Shaping a minibinder against a Bacillota bS18 acetyltransferase

The target, [ribosomal protein bS18]-alanine N-acetyltransferase from Bacillota: MIREMQDRDLEAVLAIEAQAFSSHWTHQQMVYELHENTFAYLYVYEEDGIVLGYIDYWITFDTCQLASIAVSKEARRRGIAKVLMDEMIKAAEAKYCSVISLEVRMSNEPAKSLYQRYGFVEASIRKNYYSDNHEDAILMVKGLGGEW

The starting design, a 77-residue minibinder: MSEIEKELEKFKKMMEAFLNSEDPKKAMSELTDEFFKLNKKAIEENAFDEAKELKKAARENIKEAKEKFPELFEPKR

A model of the two together, with the target as the first chain:
Amino acid sequence: MIREMQDRDLEAVLAIEAQAFSSHWTHQQMVYELHENTFAYLYVYEEDGIVLGYIDYWITFDTCQLASIAVSKEARRRGIAKVLMDEMIKAAEAKYCSVISLEVRMSNEPAKSLYQRYGFVEASIRKNYYSDNHEDAILMVKGLGGEW
Amino acid sequence: MSEIEKELEKFKKMMEAFLNSEDPKKAMSELTDEFFKLNKKAIEENAFDEAKELKKAARENIKEAKEKFPELFEPKR
Repeated sequence: MIREMQDRDLEAVLAIEAQAFSSHWTHQQMVYELHENTFAYLYVYEEDGIVLGYIDYWITFDTCQLASIAVSKEARRRGIAKVLMDEMIKAAEAKYCSVISLEVRMSNEPAKSLYQRYGFVEASIRKNYYSDNHEDAILMVKGLGGEW
Repeated sequence: MSEIEKELEKFKKMMEAFLNSEDPKKAMSELTDEFFKLNKKAIEENAFDEAKELKKAARENIKEAKEKFPELFEPKR
């Protein structure tokens, strides 16, 4: 079941984020994102009271940007990421966004392949984007509005 | 002035330029890209006051942009 993220979810969300990423947000940063960042939309996927994944995306002007998506290691390959991505795409379409964008590590081939299946294409490179290892990011974009 | 504060001032100048642009669609795209980069950086550096200011400034700019360039915010038929 996908639903809006709440305060009670933050401990589980931070655990999933720490499992998925080498550099991850603190509790205080997530509290800001959840309560103060009115451009942010945060959802969790839960089953039987257990949070298994989350998505954080931003919508402003005419653009949606995927800020973060992760699924717990134990729940991967169950279609949870698809449900979370579909929620973001649906929200972006409902707000008449012209594009969805995201950044992905140059080395993250599985994520790049996933995003390509959702119609994202590589648009540019952000040099030295990731602070942990100075890896480049690929900016990927998906056009909305009926043209692919 | 901190780096985030300098970047916020640059963003505010970009917002003014957008409202006076001869190519507002392109200007809006560039402005939006800068907004997302700056928002992420401000949160990661715990610069929450600057993140709140960025949000407020962008919201006011969107209101003005909708009045001046309504076609940028209309669905295509």

The binder's second and third helices lie across an aromatic stretch of the target, running from Trp25 and the helix bearing Gln29 and Tyr32, past Phe39 and Trp58, to a loop carrying Phe61. The target's Arg126 and Tyr129 flank it. All structures and outcomes here come from computation, and none has been confirmed by experiment. Each step makes replacements in the binder and is compared with the parent sequence, the best design so far.

We begin with phenylalanine 35 to tyrosine and phenylalanine 36 to methionine. Predicted affinity falls far below that of the parent sequence. In the parent, these second-helix rings cover the target's Phe39, Trp58, Thr60, Thr63 and Gln65. The variant cannot be placed reliably, so the damage cannot be traced to either replacement.

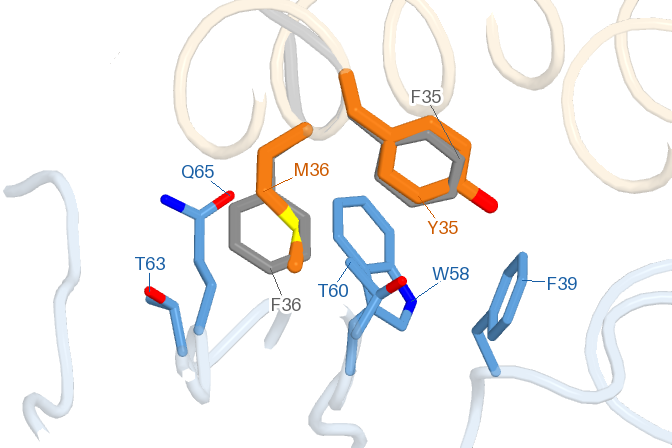
Positions 35 and 36 overlaid on the parent pose near target Phe39, Trp58 and Thr60, with old side chains gray, new ones orange and target residues blue. The close-ups each come from a single predicted structure, whose polar contacts are dashed; the description keeps to bonds found in a majority of the models.

For methionine 28 to tyrosine with phenylalanine 35 to leucine, modelled binding is lower. Tyr28 hydrogen bonds to the target's Asp62 but gives up methionine's contact with Phe61, while Leu35 keeps the old ring's partners. The new polar bond may be poor compensation for lost nonpolar packing.

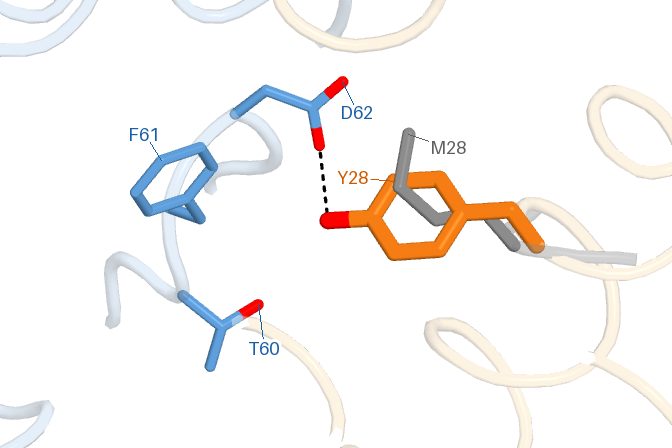
Methionine 28 to tyrosine, beside target Phe61 and Asp62.

The binder bearing lysine 37 to tyrosine is expected to engage the target about as tightly as the parent sequence does. Tyrosine removes a positive charge next to the target's Arg126 and reaches Tyr129. However, the binder's Leu31 and Thr32 lose touch with the target's Phe61, which may cancel the benefit.

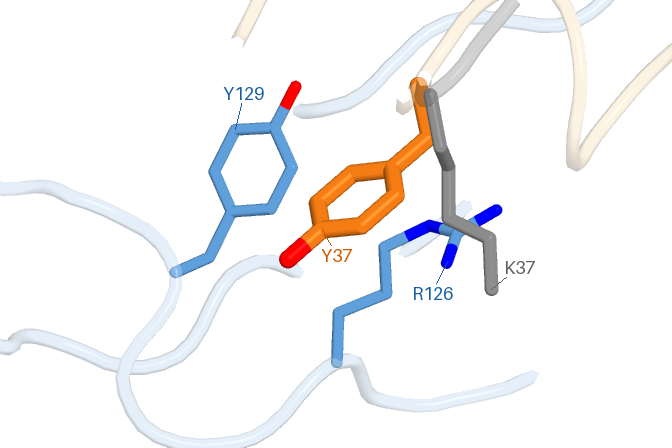
Lysine 37 to tyrosine, with target Arg126 and Tyr129.

Introducing isoleucine 62 to valine leaves the predicted grip essentially unchanged. Both side chains rest against the target's Phe61 from the third helix, so isoleucine's extra carbon seems dispensable.

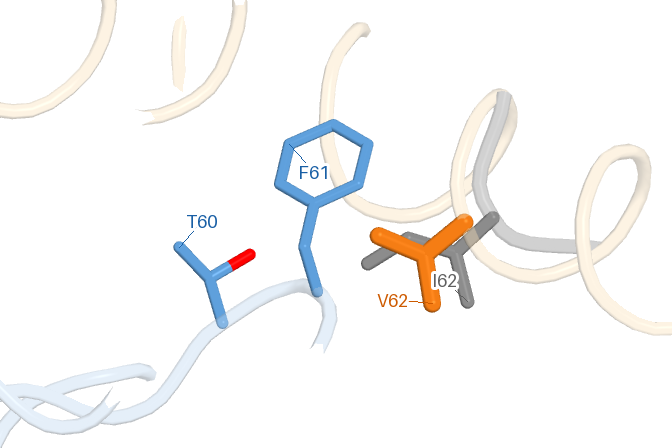
Isoleucine 62 to valine, near target Thr60 and Phe61.

With phenylalanine 36 to tyrosine and phenylalanine 48 to methionine, computed affinity declines. The original rings sit on the target's Trp58 and Tyr32 respectively. No dependable pose emerges for the variant, so contacts cannot say whether the added hydroxyl or the missing ring matters more.

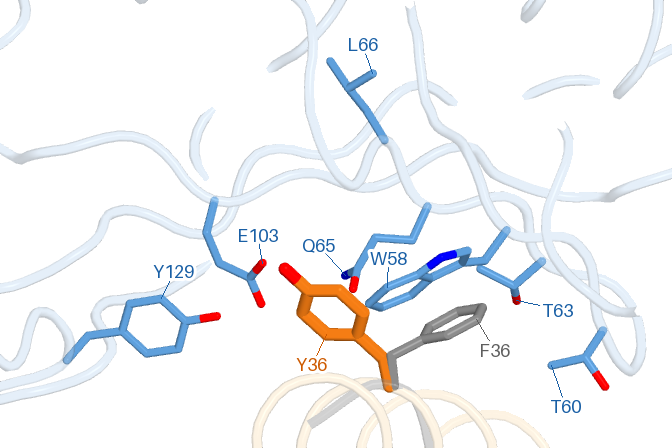
Phenylalanine 36 to tyrosine overlaid on the parent pose, among target Trp58, Thr60, Thr63 and Gln65.

For phenylalanine 18 to valine and lysine 40 to tyrosine, predicted binding is weaker. Val18, in the first helix, loses a glancing contact with the target's Phe61. Tyr40 stays on the target's Trp58 but trades Tyr129 for Trp25. The binder's Leu31 and Thr32 also leave Phe61, a possible source of the loss.

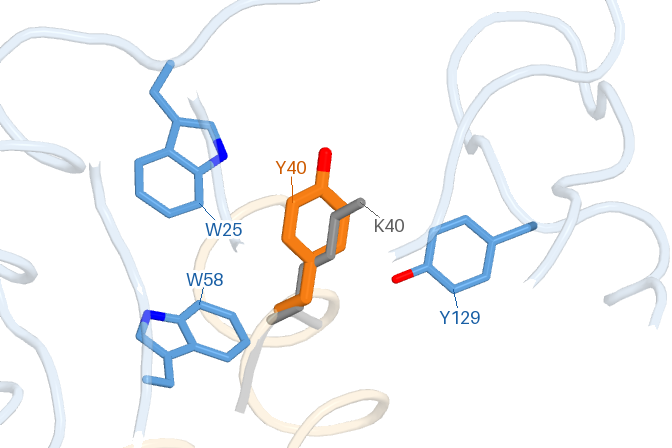
Lysine 40 to tyrosine, with target Trp25, Trp58 and Tyr129.

The binder carrying lysine 37 to leucine is modelled to hold the target more tightly, and it becomes the parent sequence. Like the earlier tyrosine, leucine removes the like charge beside the target's Arg126 and touches Tyr129, but it spares the contacts around Phe61. A compact neutral side chain probably relieves the repulsion without disturbing the rest of the helix.

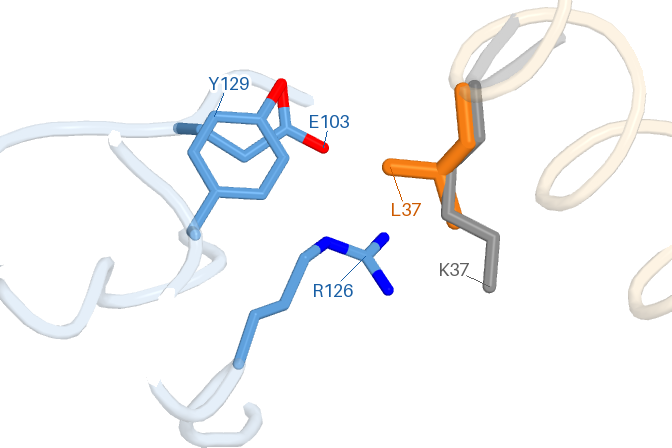
Lysine 37 to leucine, near target Arg126 and Tyr129.

Adding threonine 32 to glutamine and arginine 77 to methionine loosens the predicted grip. Gln32 meets the target's Phe61 and Thr63 just as threonine does, while the binder's terminal residue loses a faint contact with the target's Glu147. These small shifts do not clearly explain the decline.

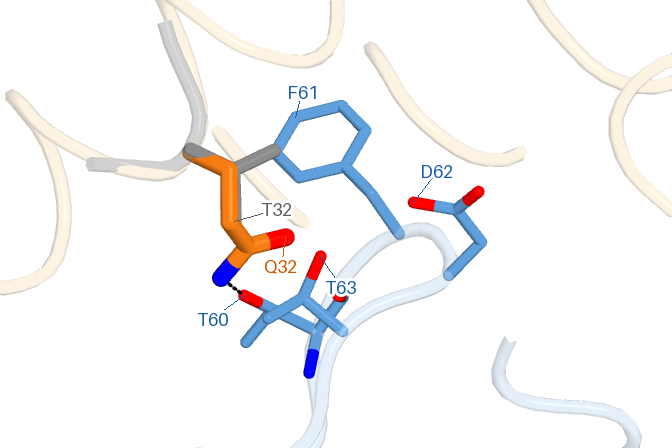
Threonine 32 to glutamine, beside target Phe61 and Thr63.

With phenylalanine 35 to leucine and arginine 77 to phenylalanine, expected affinity is retained. Leu35 stays on the target's Phe39 and exchanges Thr60 for Phe61, and Phe77 finds no stable partner. Leucine appears acceptable at 35, which casts suspicion on Tyr28 in the earlier pairing, though the parent has since changed.

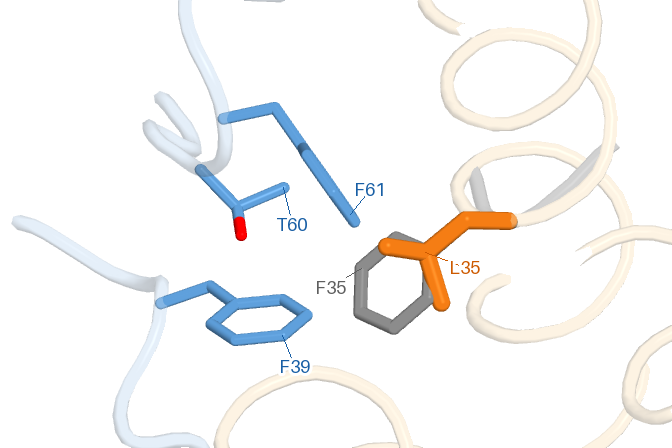
Phenylalanine 35 to leucine, with target Phe39, Thr60 and Phe61.

For asparagine 39 to glutamine and alanine 58 to valine, computed binding is higher, and both are carried forward. Gln39 only brushes the target's Phe39, where asparagine sat more firmly. Val58 turns alanine's marginal contact into packing against the target's Phe39 and Phe61, and the binder's Arg59 also settles onto Phe39. Filling space between those rings plausibly helps, though neither replacement is tested alone.

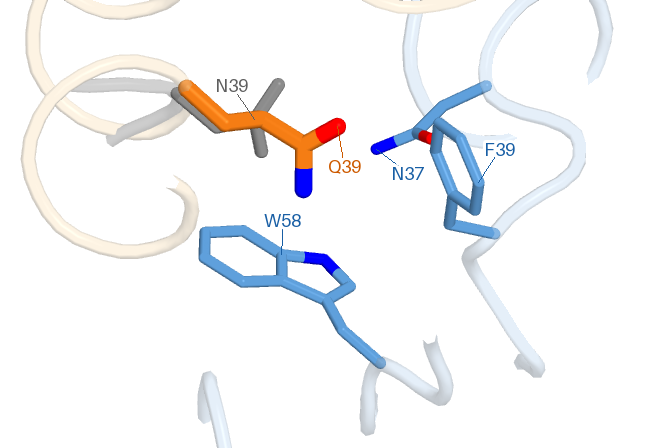
Asparagine 39 to glutamine, near target Asn37, Phe39 and Trp58.

The binder with isoleucine 43 to methionine and arginine 77 to phenylalanine is predicted to engage the target far less tightly. Met43 keeps the target's Gln29 and Tyr32 but loses Trp25, and the binder's neighboring Glu44 loses its backbone hydrogen bond to Gln29. Phe77 now touches the target's Gly146. Since Phe77 also appears in a neutral step, losing isoleucine's branched shape is the likelier cause.

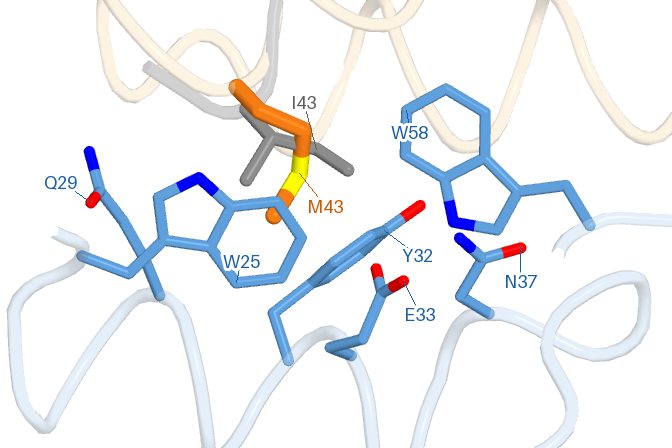
Isoleucine 43 to methionine, among target Trp25, Gln29 and Tyr32.

Putting leucine 31 to phenylalanine into the parent sequence weakens its modelled hold. The new ring still meets the target's Phe61, but the binder's Thr32 no longer does. The extra bulk may crowd a spot that leucine already fills well.

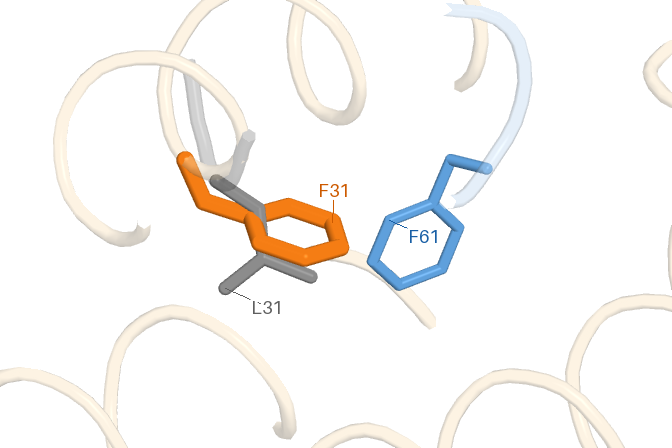
Leucine 31 to phenylalanine, beside target Phe61.

With lysine 55 to valine and isoleucine 62 to glutamate, predicted affinity improves, and this variant becomes the parent sequence. Val55 gives up lysine's hydrogen bond to the backbone of the target's Glu36 but stays on Phe39. Glu62 keeps the packing on the target's Phe61 and adds a hydrogen bond to its backbone. The binder's Gln39 and the backbone of Ala51 also gain hydrogen bonds to the target's Tyr32. The third helix may be seating better, with the credit belonging to the pair.

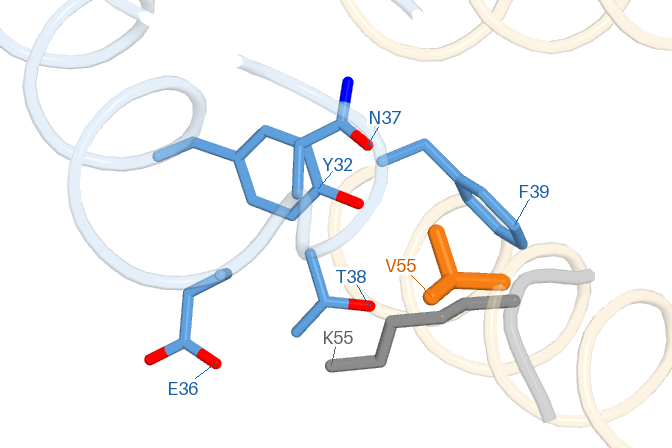
Lysine 55 to valine, with target Tyr32, Glu36 and Phe39.

For serine 29 to lysine and threonine 32 to valine, computed binding is steady. Lys29 reaches the target's Trp148, where serine has no lasting contact, and Val32 keeps threonine's partners. The added contact brings no evident benefit.

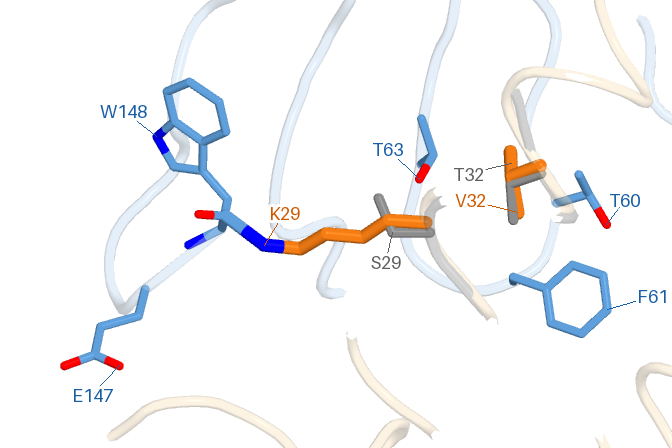
Serine 29 to lysine and threonine 32 to valine, near target Phe61, Thr63 and Trp148.

The binder bearing threonine 32 to valine alone is expected to bind about as tightly as the parent sequence. Valine has nearly the same shape and sits on the target's Phe61 and Thr63, suggesting that the hydroxyl contributes little.

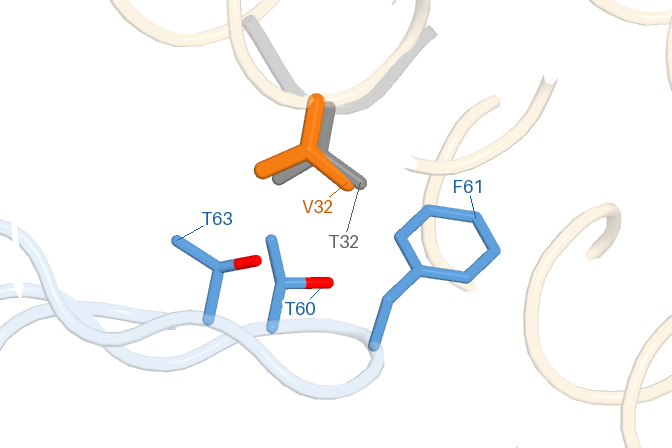
Threonine 32 to valine, with target Phe61 and Thr63.

Combining phenylalanine 48 to methionine with lysine 76 to methionine loosens the predicted grip. Met48 keeps the target's Tyr32 but loses Gln28 and Gln29, and the binder's Glu44 again loses its bond to Gln29. Met76, in the tail, moves onto the target's Tyr96 and Trp148. Both variants containing Met48 fare worse, which suggests the broad ring matters, though neither isolates it.

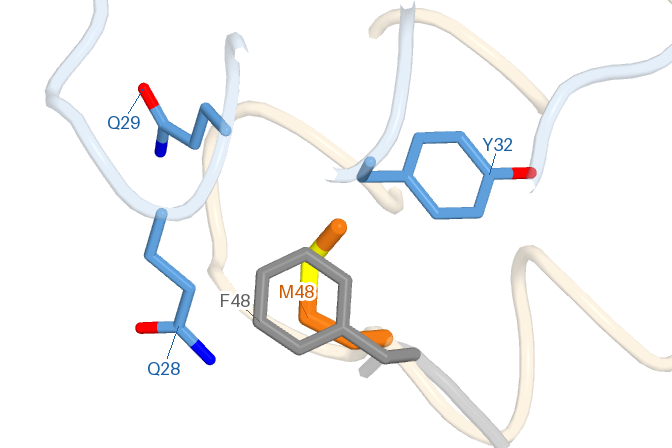
Phenylalanine 48 to methionine, against target Gln28, Gln29 and Tyr32.

With proline 75 to lysine, modelled affinity stays about level. Both residues lean on the target's Tyr96, so this tail contact does not seem to need proline's rigidity.

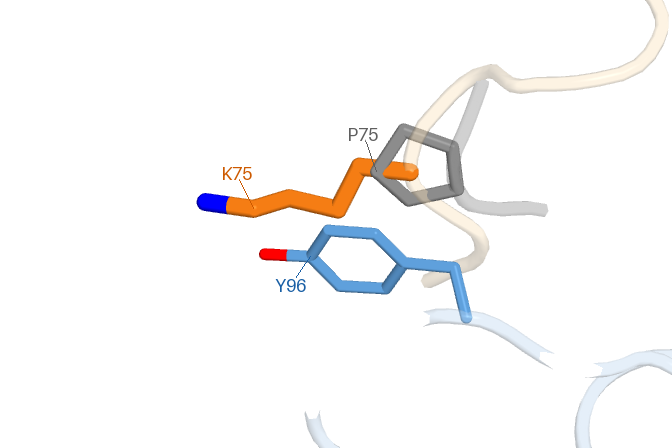
Proline 75 to lysine, beside target Tyr96.

The best design overall carries Leu37, Gln39, Val55, Val58 and Glu62. It is predicted to bind far better than the starting design, with a confidently modelled interface.

Its sequence is: MSEIEKELEKFKKMMEAFLNSEDPKKAMSELTDEFFLLQKKAIEENAFDEAKELVKAVRENEKEAKEKFPELFEPKR

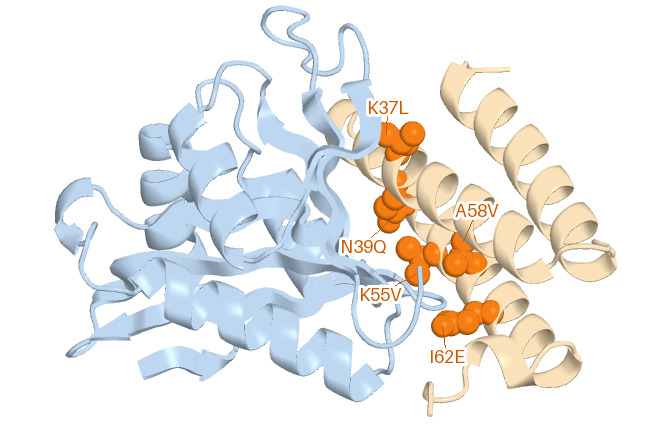
The final complex, with the target pale blue, the binder pale orange and side chains that differ from the start as orange spheres.

The predictions favor a binder that covers this target's aromatic residues with closely fitted nonpolar side chains. That means keeping Phe36 on the target's Trp58, branched Ile43 between Trp25 and Tyr32, and Phe48 along Gln28, Gln29 and Tyr32. The target's Phe39 and Phe61 are well served by the binder's Met28 and Leu31, a small branched residue at 32, phenylalanine or leucine at 35, and valines at 55 and 58.

Around that core, the favored design places neutral leucine at 37 and a salt bridge from Asp33 against the target's Arg126. Its Gln39, Lys40 and Glu62 hydrogen bond to the target's Tyr32, Tyr129 and Phe61 backbone, respectively. The predictions argue against lysine at 37, a larger ring at 31 and, less directly, tyrosine at 28 or flexible methionine at 36, 43 and 48. Changes to the binder's tail show no sign of paying off.